The target is the small ribosomal subunit protein bS18: MAAKPFFRRRKTDPFEGENAPKIDYKDTRLLQRYISERGKIVPSRITAVGAKNQRALAKAIKRARFLALLPYAVK

The starting binder is a nanobody (VHH): QVQLVESGGRLVQTGGSLRLSCAASGDLSRYDMMGWFRQAPGKEREFVAAIDLSSGRRYYADSVAGRFTISRDNAKNTVALQMNSLKPEDTAIYYCAADLKDSTDIHYAYWGQGTQVTVSS

Predicted complex (target, then binder):
């Protein structure tokens, strides 16, 4: 059994790699995983999403909201 | 500062056509998405059409697909909605909406004051 890598980062960018999901404004179930209970985008320090993909994620969420596929923020 | 001003709303008969225009402050290159929403009396505001100003990709609600066309006019710095084959259920206040290209605020879009479209039978 391999040693536990407590020296390694626990998370990698979920949108990097060959089998990573696409950031797609139509995939509202995917986008909702990155939107908090209050309707805000979950910070990248929590999700490990890299800066480029975080911007793409924010853009996809904005587009989904603009097209009425997702609701805007709640209280 | 964003200002959106709709124009062109009026009374038309069923089957008729109408073109709405939205004048936006500043150059259109500052906006990411622009589009149209509508609200009929007693109903919730609903999405009508949108255009991605970077790619030119266009989006339409199912209820208007094939009848309405959204376009941009860079010379006039406007986004337009051509509405053909109008039906009484298209009667509503039509609002222009826009998102700024460089905004990271996923909670906010800008809106115009609206223009009334009435389709009589």
């Amino acid at each position: 059994m391999a040693a536990k890598p407590f020296f390694r980062r626990r998370k990698t960018d979920p949108f990097e790699g060959e089998n990573a999901p696409k950031i797609d404004y139509k995939d509202t179930r995917l986008l909702q995983r990155y939107i908090s209970e209050r309707g805000k985008i979950v910070p990248s320090r929590i999700t490990a999403v890299g800066a480029k993909n975080q911007r793409a994620l924010a853009k996809a969420i904005k587009r989904a909201r603009f097209l009425a596929l997702l609701p805007y923020a709640v209280k | 500062q964003v200002q959106l001003v709709e124009s062109g709303g009026r009374l038309v008969q069923t089957g008729g056509s109408l073109r709405l225009s939205c004048a936006a402050s500043g150059d259109l290159s500052r906006y990411d998405m622009m589009g149209w929403f509508r609200q009929a009396p007693g109903k919730e505001r609903e999405f009508v059409a949108a255009i991605d100003l970077s790619s030119g990709r266009r989006y339409y609600a199912d209820s208007v697909a094939g009848r309405f066309t959204i376009s941009r006019d860079n010379a006039k710095n406007t986004v337009a909605l051509q509405m053909n084959s109008l039906k009484p259920e298209d009667t509503a206040i039509y609002y222009c909406a826009a998102d700024l290209k460089d905004s990271t605020d996923i909670h906010y879009a800008y809106w115009g004051q609206g223009t009334q479209v009435t389709v009589s039978s």

The site centers on a helical stretch of the target, where hydrophobic Phe66 and Leu67 sit beside basic Lys59, Lys62, Arg63 and Arg65. Nearby loops contribute Tyr25 and Gly39 to Ile41. The binder meets this surface with all three CDR loops and with framework residues Phe37 and Phe47. Numbering runs sequentially along each chain and follows no antibody scheme. Every structure and binding effect described here is computed, and nothing has been measured.

## Candidate 1: H107D

In the binder's CDR3, His107 hydrogen-bonds to the backbone of target Gly39 and lies against Gly39, Lys40 and Ala73. With H107D, computed binding is essentially unchanged. Asp107 gives up the Gly39 contacts and forms salt bridges with target Lys40 and Arg65, so gain and loss may cancel. The starting design remains the parent sequence, on which the next candidate is built.

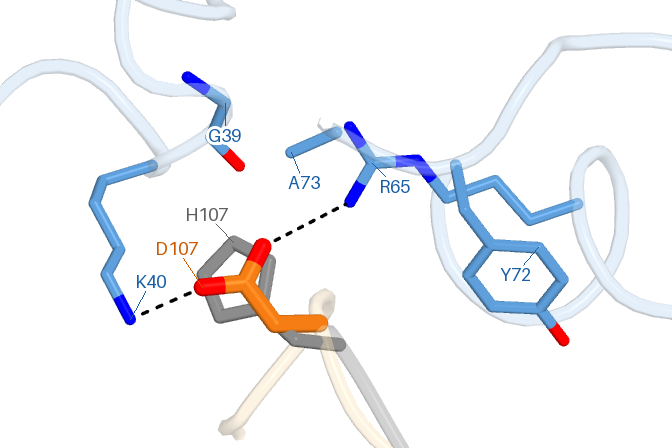
H107D near target Gly39, Lys40 and Arg65, with the old side chain in gray, the new one in orange and target residues in blue. Only one of the repeated predictions is pictured each time, with dashes for its possible hydrogen bonds; the text counts only contacts that most of the models share.

## Candidate 2: R57S/Y59F/D99Y/I106T

In CDR2, Arg57 sits near the like-charged target Lys26, while Tyr59 contacts target Tyr25, Arg63 and Leu67. In CDR3, Asp99 rests on target Lys62 and Phe66, and Ile106 nestles among target Lys40, Ile41, Ala58, Ile61 and Lys62. Computed binding goes down when all four change. No reliable bound arrangement emerges, so the loss cannot be traced to one substitution.

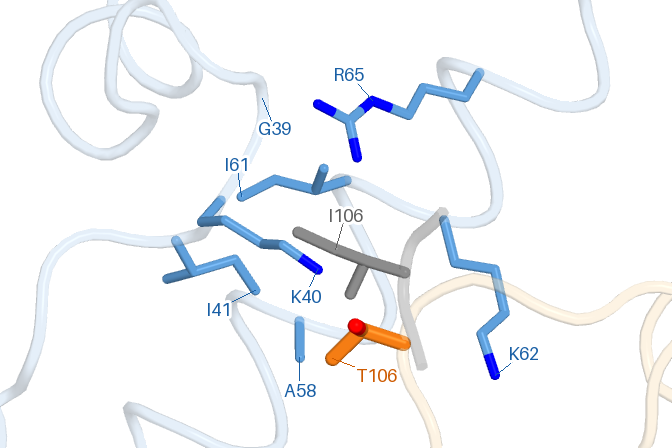
I106T with target residues including Lys40, Ile41, Ala58 and Ile61.

## Candidate 3: A109F

Ala109 of CDR3 only grazes target Phe66 and Tyr72. A109F sends computed binding up, and this candidate becomes the parent sequence. Phe109 lies against target Lys62, Arg65, Phe66 and Tyr72, probably filling space that a methyl group leaves empty. Lysine and arginine have long hydrocarbon stems, so even a basic patch can support a ring. Elsewhere, binder Asp99 gains a salt bridge to target Lys62, while binder Leu100 and Ser103 lose their backbone hydrogen bonds to it.

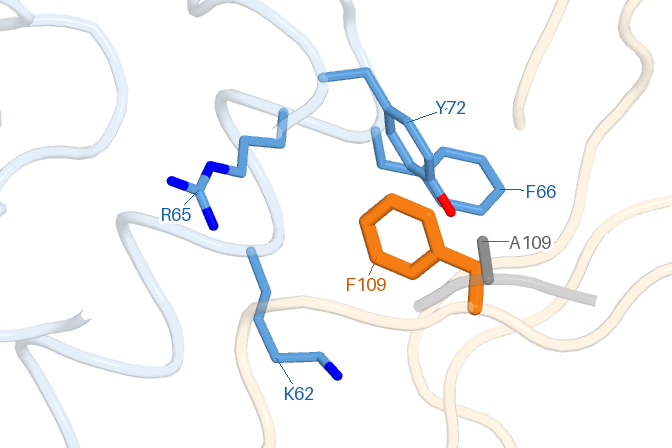
A109F with target Lys62, Arg65, Phe66 and Tyr72.

## Candidate 4: M33L/D52F

Met33 in CDR1 touches target Arg63, Phe66 and Leu67, and Asp52 in CDR2 forms a salt bridge with that arginine. Computed binding goes up, and both substitutions are carried forward. Leu33 still meets target Arg63 and Phe66, while Phe52 spans target Tyr25, Arg63 and Leu67. Covering this largely nonpolar patch may be worth more than the salt bridge, although this candidate cannot divide the credit.

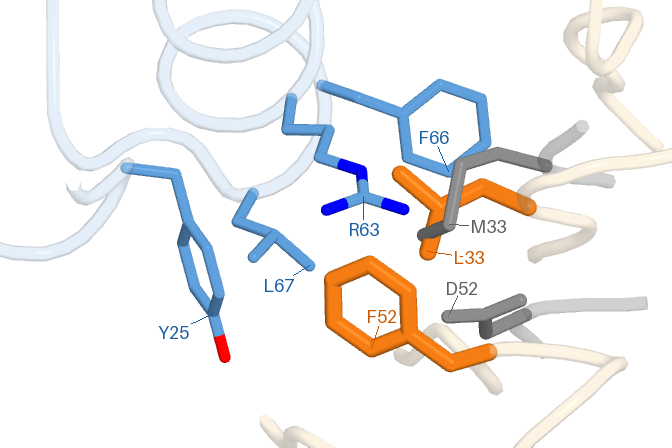
M33L/D52F with target Tyr25, Arg63, Phe66 and Leu67.

## Candidate 5: L33F/A97M

Binder Leu33 and Ala97, at the base of CDR3, both touch target Phe66, and Leu33 also meets target Arg63. Enlarging both takes computed binding sharply down. The nanobody docks differently, with Phe33 against target Arg45 and Ile46 and Met97 just brushing the latter. The larger side chains plausibly leave too little room for target Phe66.

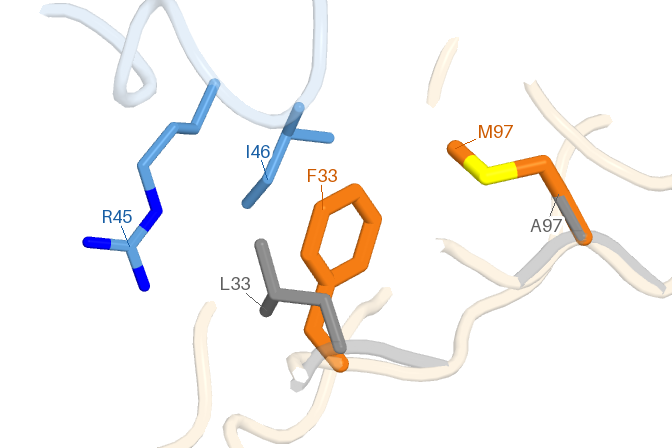
L33F/A97M with target Arg45 and Ile46, the previous binder superimposed on the new pose.

## Candidate 6: L33M

This substitution restores methionine where binder Leu33 contacts target Arg63 and Phe66. Computed binding goes down. Met33 keeps both contacts and even reaches target Lys62, so the contacts do not explain the drop; perhaps the more flexible chain costs more to hold still. As a single change, it does show that leucine is preferred to methionine alongside binder Phe52.

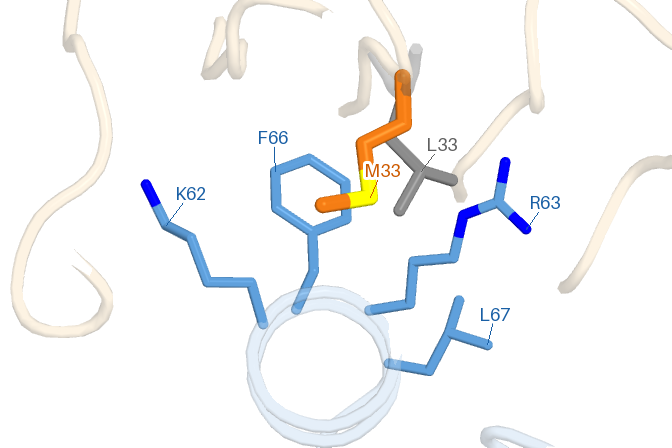
L33M with target Lys62, Arg63, Phe66 and Leu67.

## Candidate 7: F109Y

F109Y adds a hydroxyl to the CDR3 ring that rests on target Lys62, Arg65, Phe66 and Tyr72. Computed binding holds about level, and the parent sequence keeps Phe109. Tyr109 hydrogen-bonds to the backbone of target Lys62 and Phe66 but loses contact with Arg65 and Tyr72, apparently an even exchange.

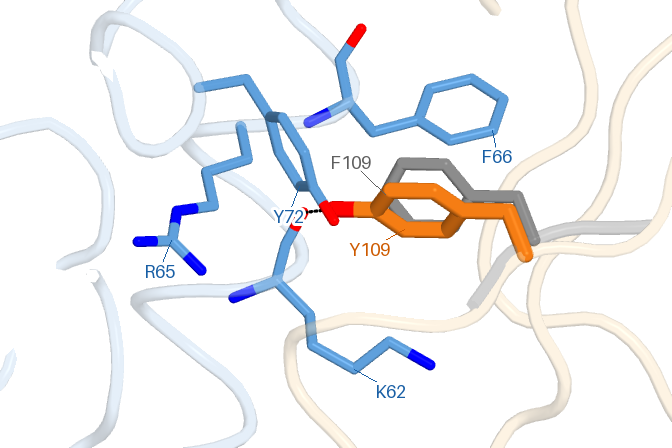
F109Y with target Lys62, Arg65, Phe66 and Tyr72.

## Candidate 8: F52Y/S103N

Binder Phe52 covers target Tyr25, Arg63 and Leu67, and Ser103 in CDR3 hydrogen-bonds to target Lys62. With both replaced, computed binding goes far down, and the nanobody cannot be placed with confidence. Both substitutions are chemically modest, and this pair alone does not reveal which matters.

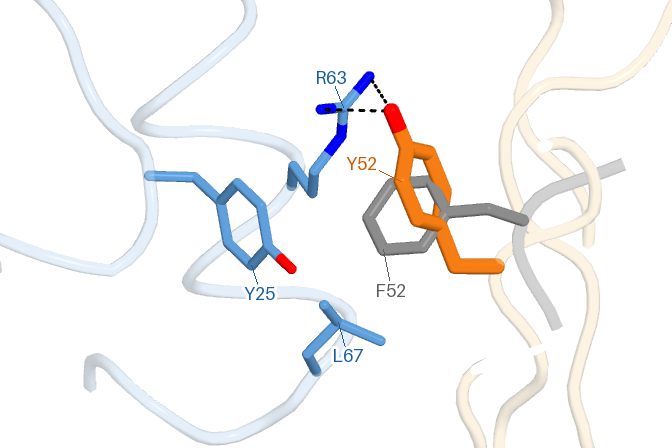
F52Y with target Tyr25, Arg63 and Leu67.

## Candidate 9: A97Y/T104L

Within CDR3, Ala97 touches target Phe66, whereas Thr104 has no consistent partner. Computed binding drops steeply, leaving no dependable complex to inspect. Crowding of target Phe66 by Tyr97 is a reasonable guess, since candidate 5 also enlarges this position, but neither changes it alone.

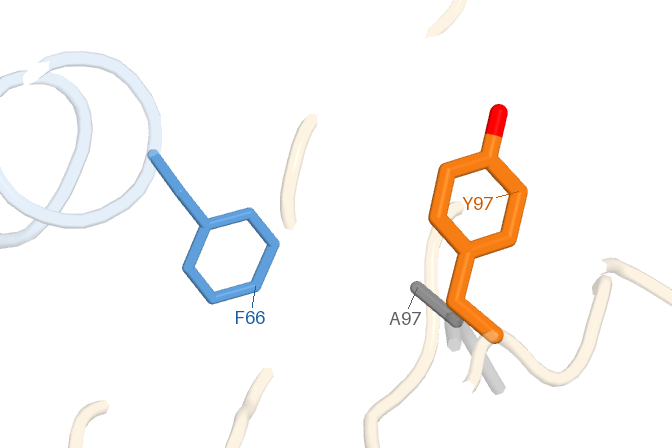
A97Y with target Phe66.

## Candidate 10: F52Y

Here F52Y stands alone, altering the binder ring that contacts target Tyr25, Arg63 and Leu67. Computed binding goes down heavily, with no convincing placement on the target. One hydroxyl is thus enough to produce a loss like that of candidate 8. The ring tip may sit where an added polar group cannot fit.

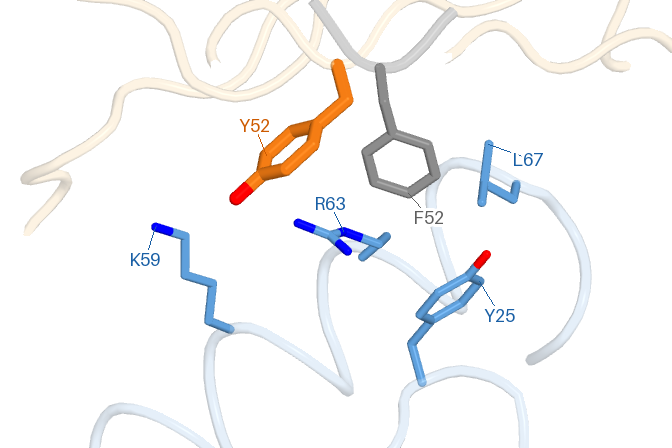
F52Y with target Tyr25, Lys59, Arg63 and Leu67.

## Candidate 11: L33M/Y59M

Binder Leu33 meets target Arg63 and Phe66, while binder Tyr59 now hydrogen-bonds to target Tyr25 and leans on both Tyr25 and Leu67. The pair brings computed binding down. Met33 keeps the leucine's partners, but Met59 retains only target Leu67. Losing Tyr25 may hurt, though L33M already causes a drop by itself.

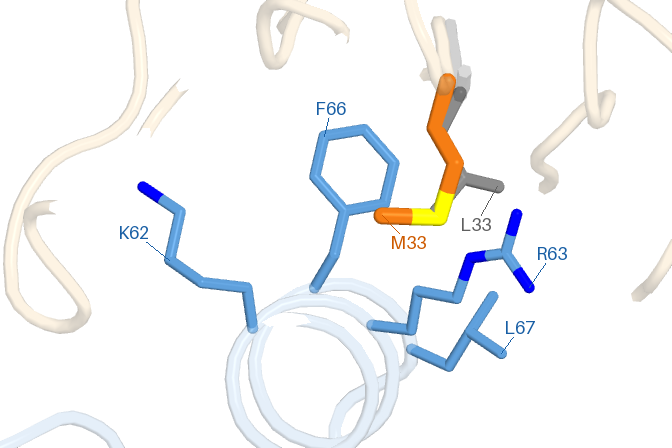
L33M with target Lys62, Arg63, Phe66 and Leu67.

## Candidate 12: I106L/Y108L

In the parent sequence's CDR3, Ile106 touches target Ala58, and Tyr108 makes a backbone hydrogen bond to target Lys62. Computed binding hardly moves, so the candidate is not kept. Leu106 reaches target Lys40, Ile41, Ala58 and Ile61, but binder Phe109 loses target Arg65, possibly offsetting the gain. Leu108 preserves the backbone bond, which needs no aromatic side chain.

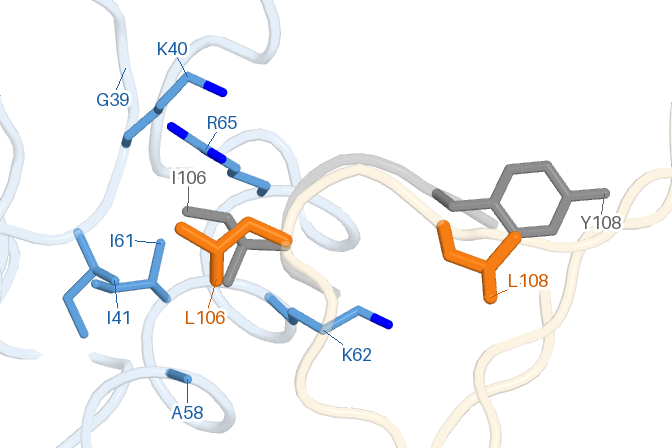
I106L/Y108L with target residues including Lys40, Ile41, Ala58, Ile61 and Lys62.

## Candidate 13: D32S

Asp32 of CDR1, initially paired with target Lys59, forms a salt bridge with target Arg63 in the parent sequence. D32S drives computed binding far down, and no trustworthy pose remains. Serine is shorter and uncharged, which suggests that this charge pair helps anchor the nanobody on the basic helix.

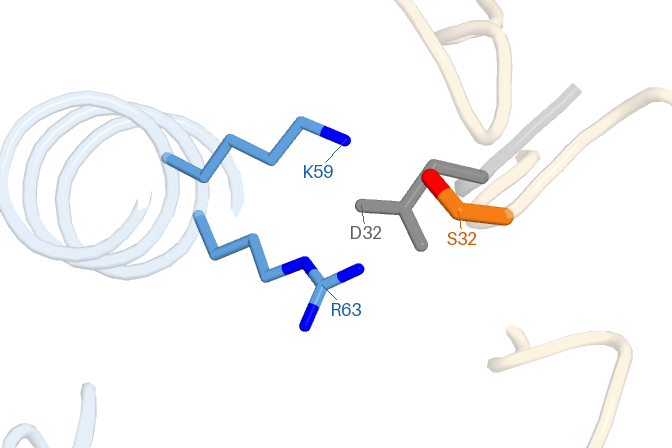
D32S with target Lys59 and Arg63.

## Candidate 14: D99T/S103D/T104L/Y108L

Three of these CDR3 residues engage target Lys62: Asp99 by a salt bridge, Ser103 by a hydrogen bond and Tyr108 through its backbone. Thr104 makes no lasting contact. Computed binding goes up, and all four substitutions enter the parent sequence.

Asp103 takes over the salt bridge to target Lys62 and adds a backbone hydrogen bond, while Leu108 keeps its own. Thr99 lies against target Lys62 and Phe66, and Leu104 reaches target Arg55 and Ala58. Moving the charge away from Phe66 while extending nonpolar contact along the helix could explain the gain, but no substitution is isolated.

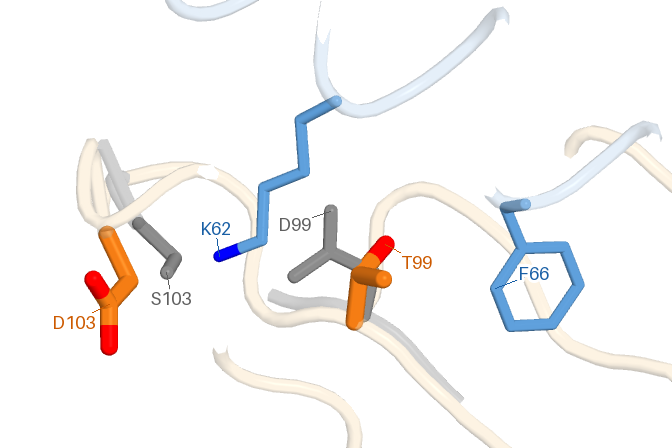
D99T/S103D with target Lys62 and Phe66.

## Candidate 15: L33I/F109V

Binder Leu33 now touches target Arg63, Phe66 and Leu67, and binder Phe109 covers target Lys62, Arg65 and Phe66. Computed binding goes down by a wide margin. Ile33 loses target Arg63, and Val109 scarcely reaches target Phe66. Target Lys62 also loses its salt bridge with binder Asp103 and its bond to the Leu108 backbone, hinting that the ring at 109 helps position CDR3.

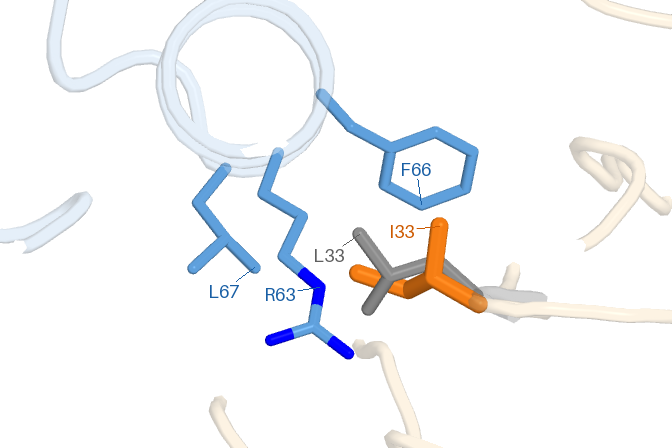
L33I with target Arg63, Phe66 and Leu67.

## Candidate 16: L33F/A97V

Binder Leu33 and Ala97 share target Phe66, with the leucine also on target Arg63 and Leu67. After both substitutions, computed binding is far lower and the bound position is uncertain. Valine is smaller than the methionine of candidate 5, but Phe33, Val97 or both may still crowd the target's ring.

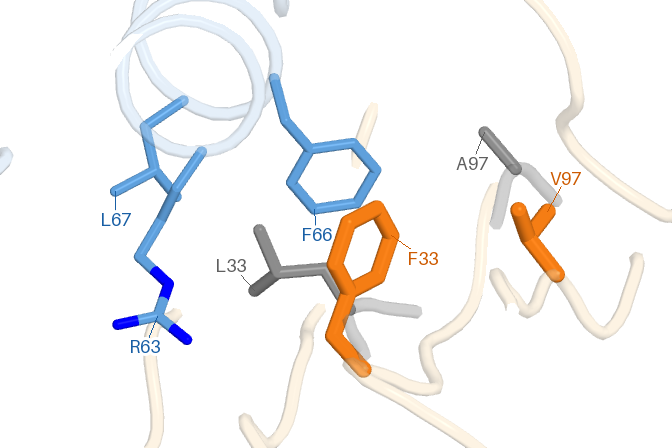
L33F/A97V with target Arg63, Phe66 and Leu67.

## Candidate 17: F52Y

F52Y is now made alongside the revised CDR3, with binder Phe52 still on target Tyr25, Arg63 and Leu67. Computed binding again goes sharply down. This time there is a pose to read: Tyr52 touches and hydrogen-bonds to target Arg63 but leaves Tyr25 and Leu67. The new bond seems a poor substitute for that nonpolar packing.

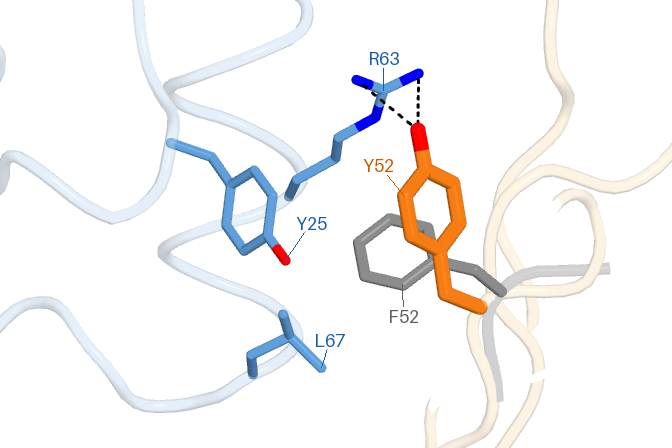
F52Y with target Tyr25, Arg63 and Leu67.

## Candidate 18: L104F/L108R

In CDR3, Leu104 rests on target Arg55 and Ala58, and the Leu108 backbone bonds to target Lys62. Computed binding falls a long way, and no well-defined complex results. Arg108 may be repelled by the basic surface, or Phe104 may be too bulky; the pair does not distinguish these explanations.

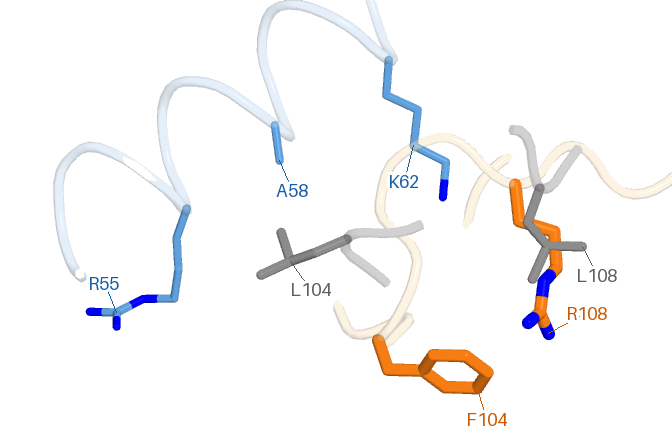
L104F/L108R superimposed on the parent sequence's pose, with target Arg55, Ala58 and Lys62.

## The resulting design

Candidate 14 is the best overall, carrying M33L/D52F/D99T/S103D/T104L/Y108L/A109F. Its computed binding is far above that of the starting design, and its interface is predicted with moderate confidence.

Its sequence is: QVQLVESGGRLVQTGGSLRLSCAASGDLSRYDLMGWFRQAPGKEREFVAAIFLSSGRRYYADSVAGRFTISRDNAKNTVALQMNSLKPEDTAIYYCAATLKDDLDIHLFYWGQGTQVTVSS

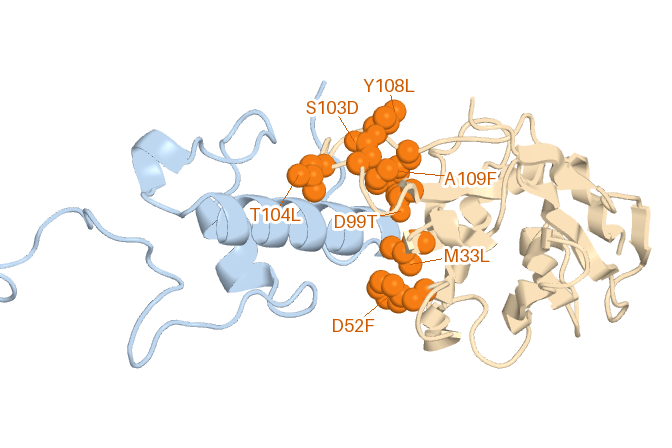
The whole final complex, with the target in pale blue, the binder in pale orange and side chains that differ from the start as orange spheres.

The predictions favor a snug nonpolar surround for target Phe66 and Leu67, built from binder Leu33, Phe37, Phe47, Ala50, Phe52, Tyr59, Ala97, Thr99 and Phe109. Leucine is preferred to methionine at 33. Position 52 favors phenylalanine, which also reaches target Tyr25 and Arg63. Position 109 favors an aromatic ring, with phenylalanine and tyrosine about equal.

Around this core, the predictions favor well-placed acidic side chains: binder Asp32 against target Arg63 and, as part of the combined CDR3 change, Asp103 against target Lys62. The CDR3 backbone also holds that lysine, while aliphatic Leu104 and Ile106 cover the helix near target Ala58. Extra salt bridges do not automatically raise computed binding, as H107D shows.

The clearest things to avoid are tyrosine at binder position 52 and loss of the acid at 32. Enlarging 33 and 97, shrinking 109, and pairing Phe104 with Arg108 also look unfavorable, although that evidence comes from combined substitutions.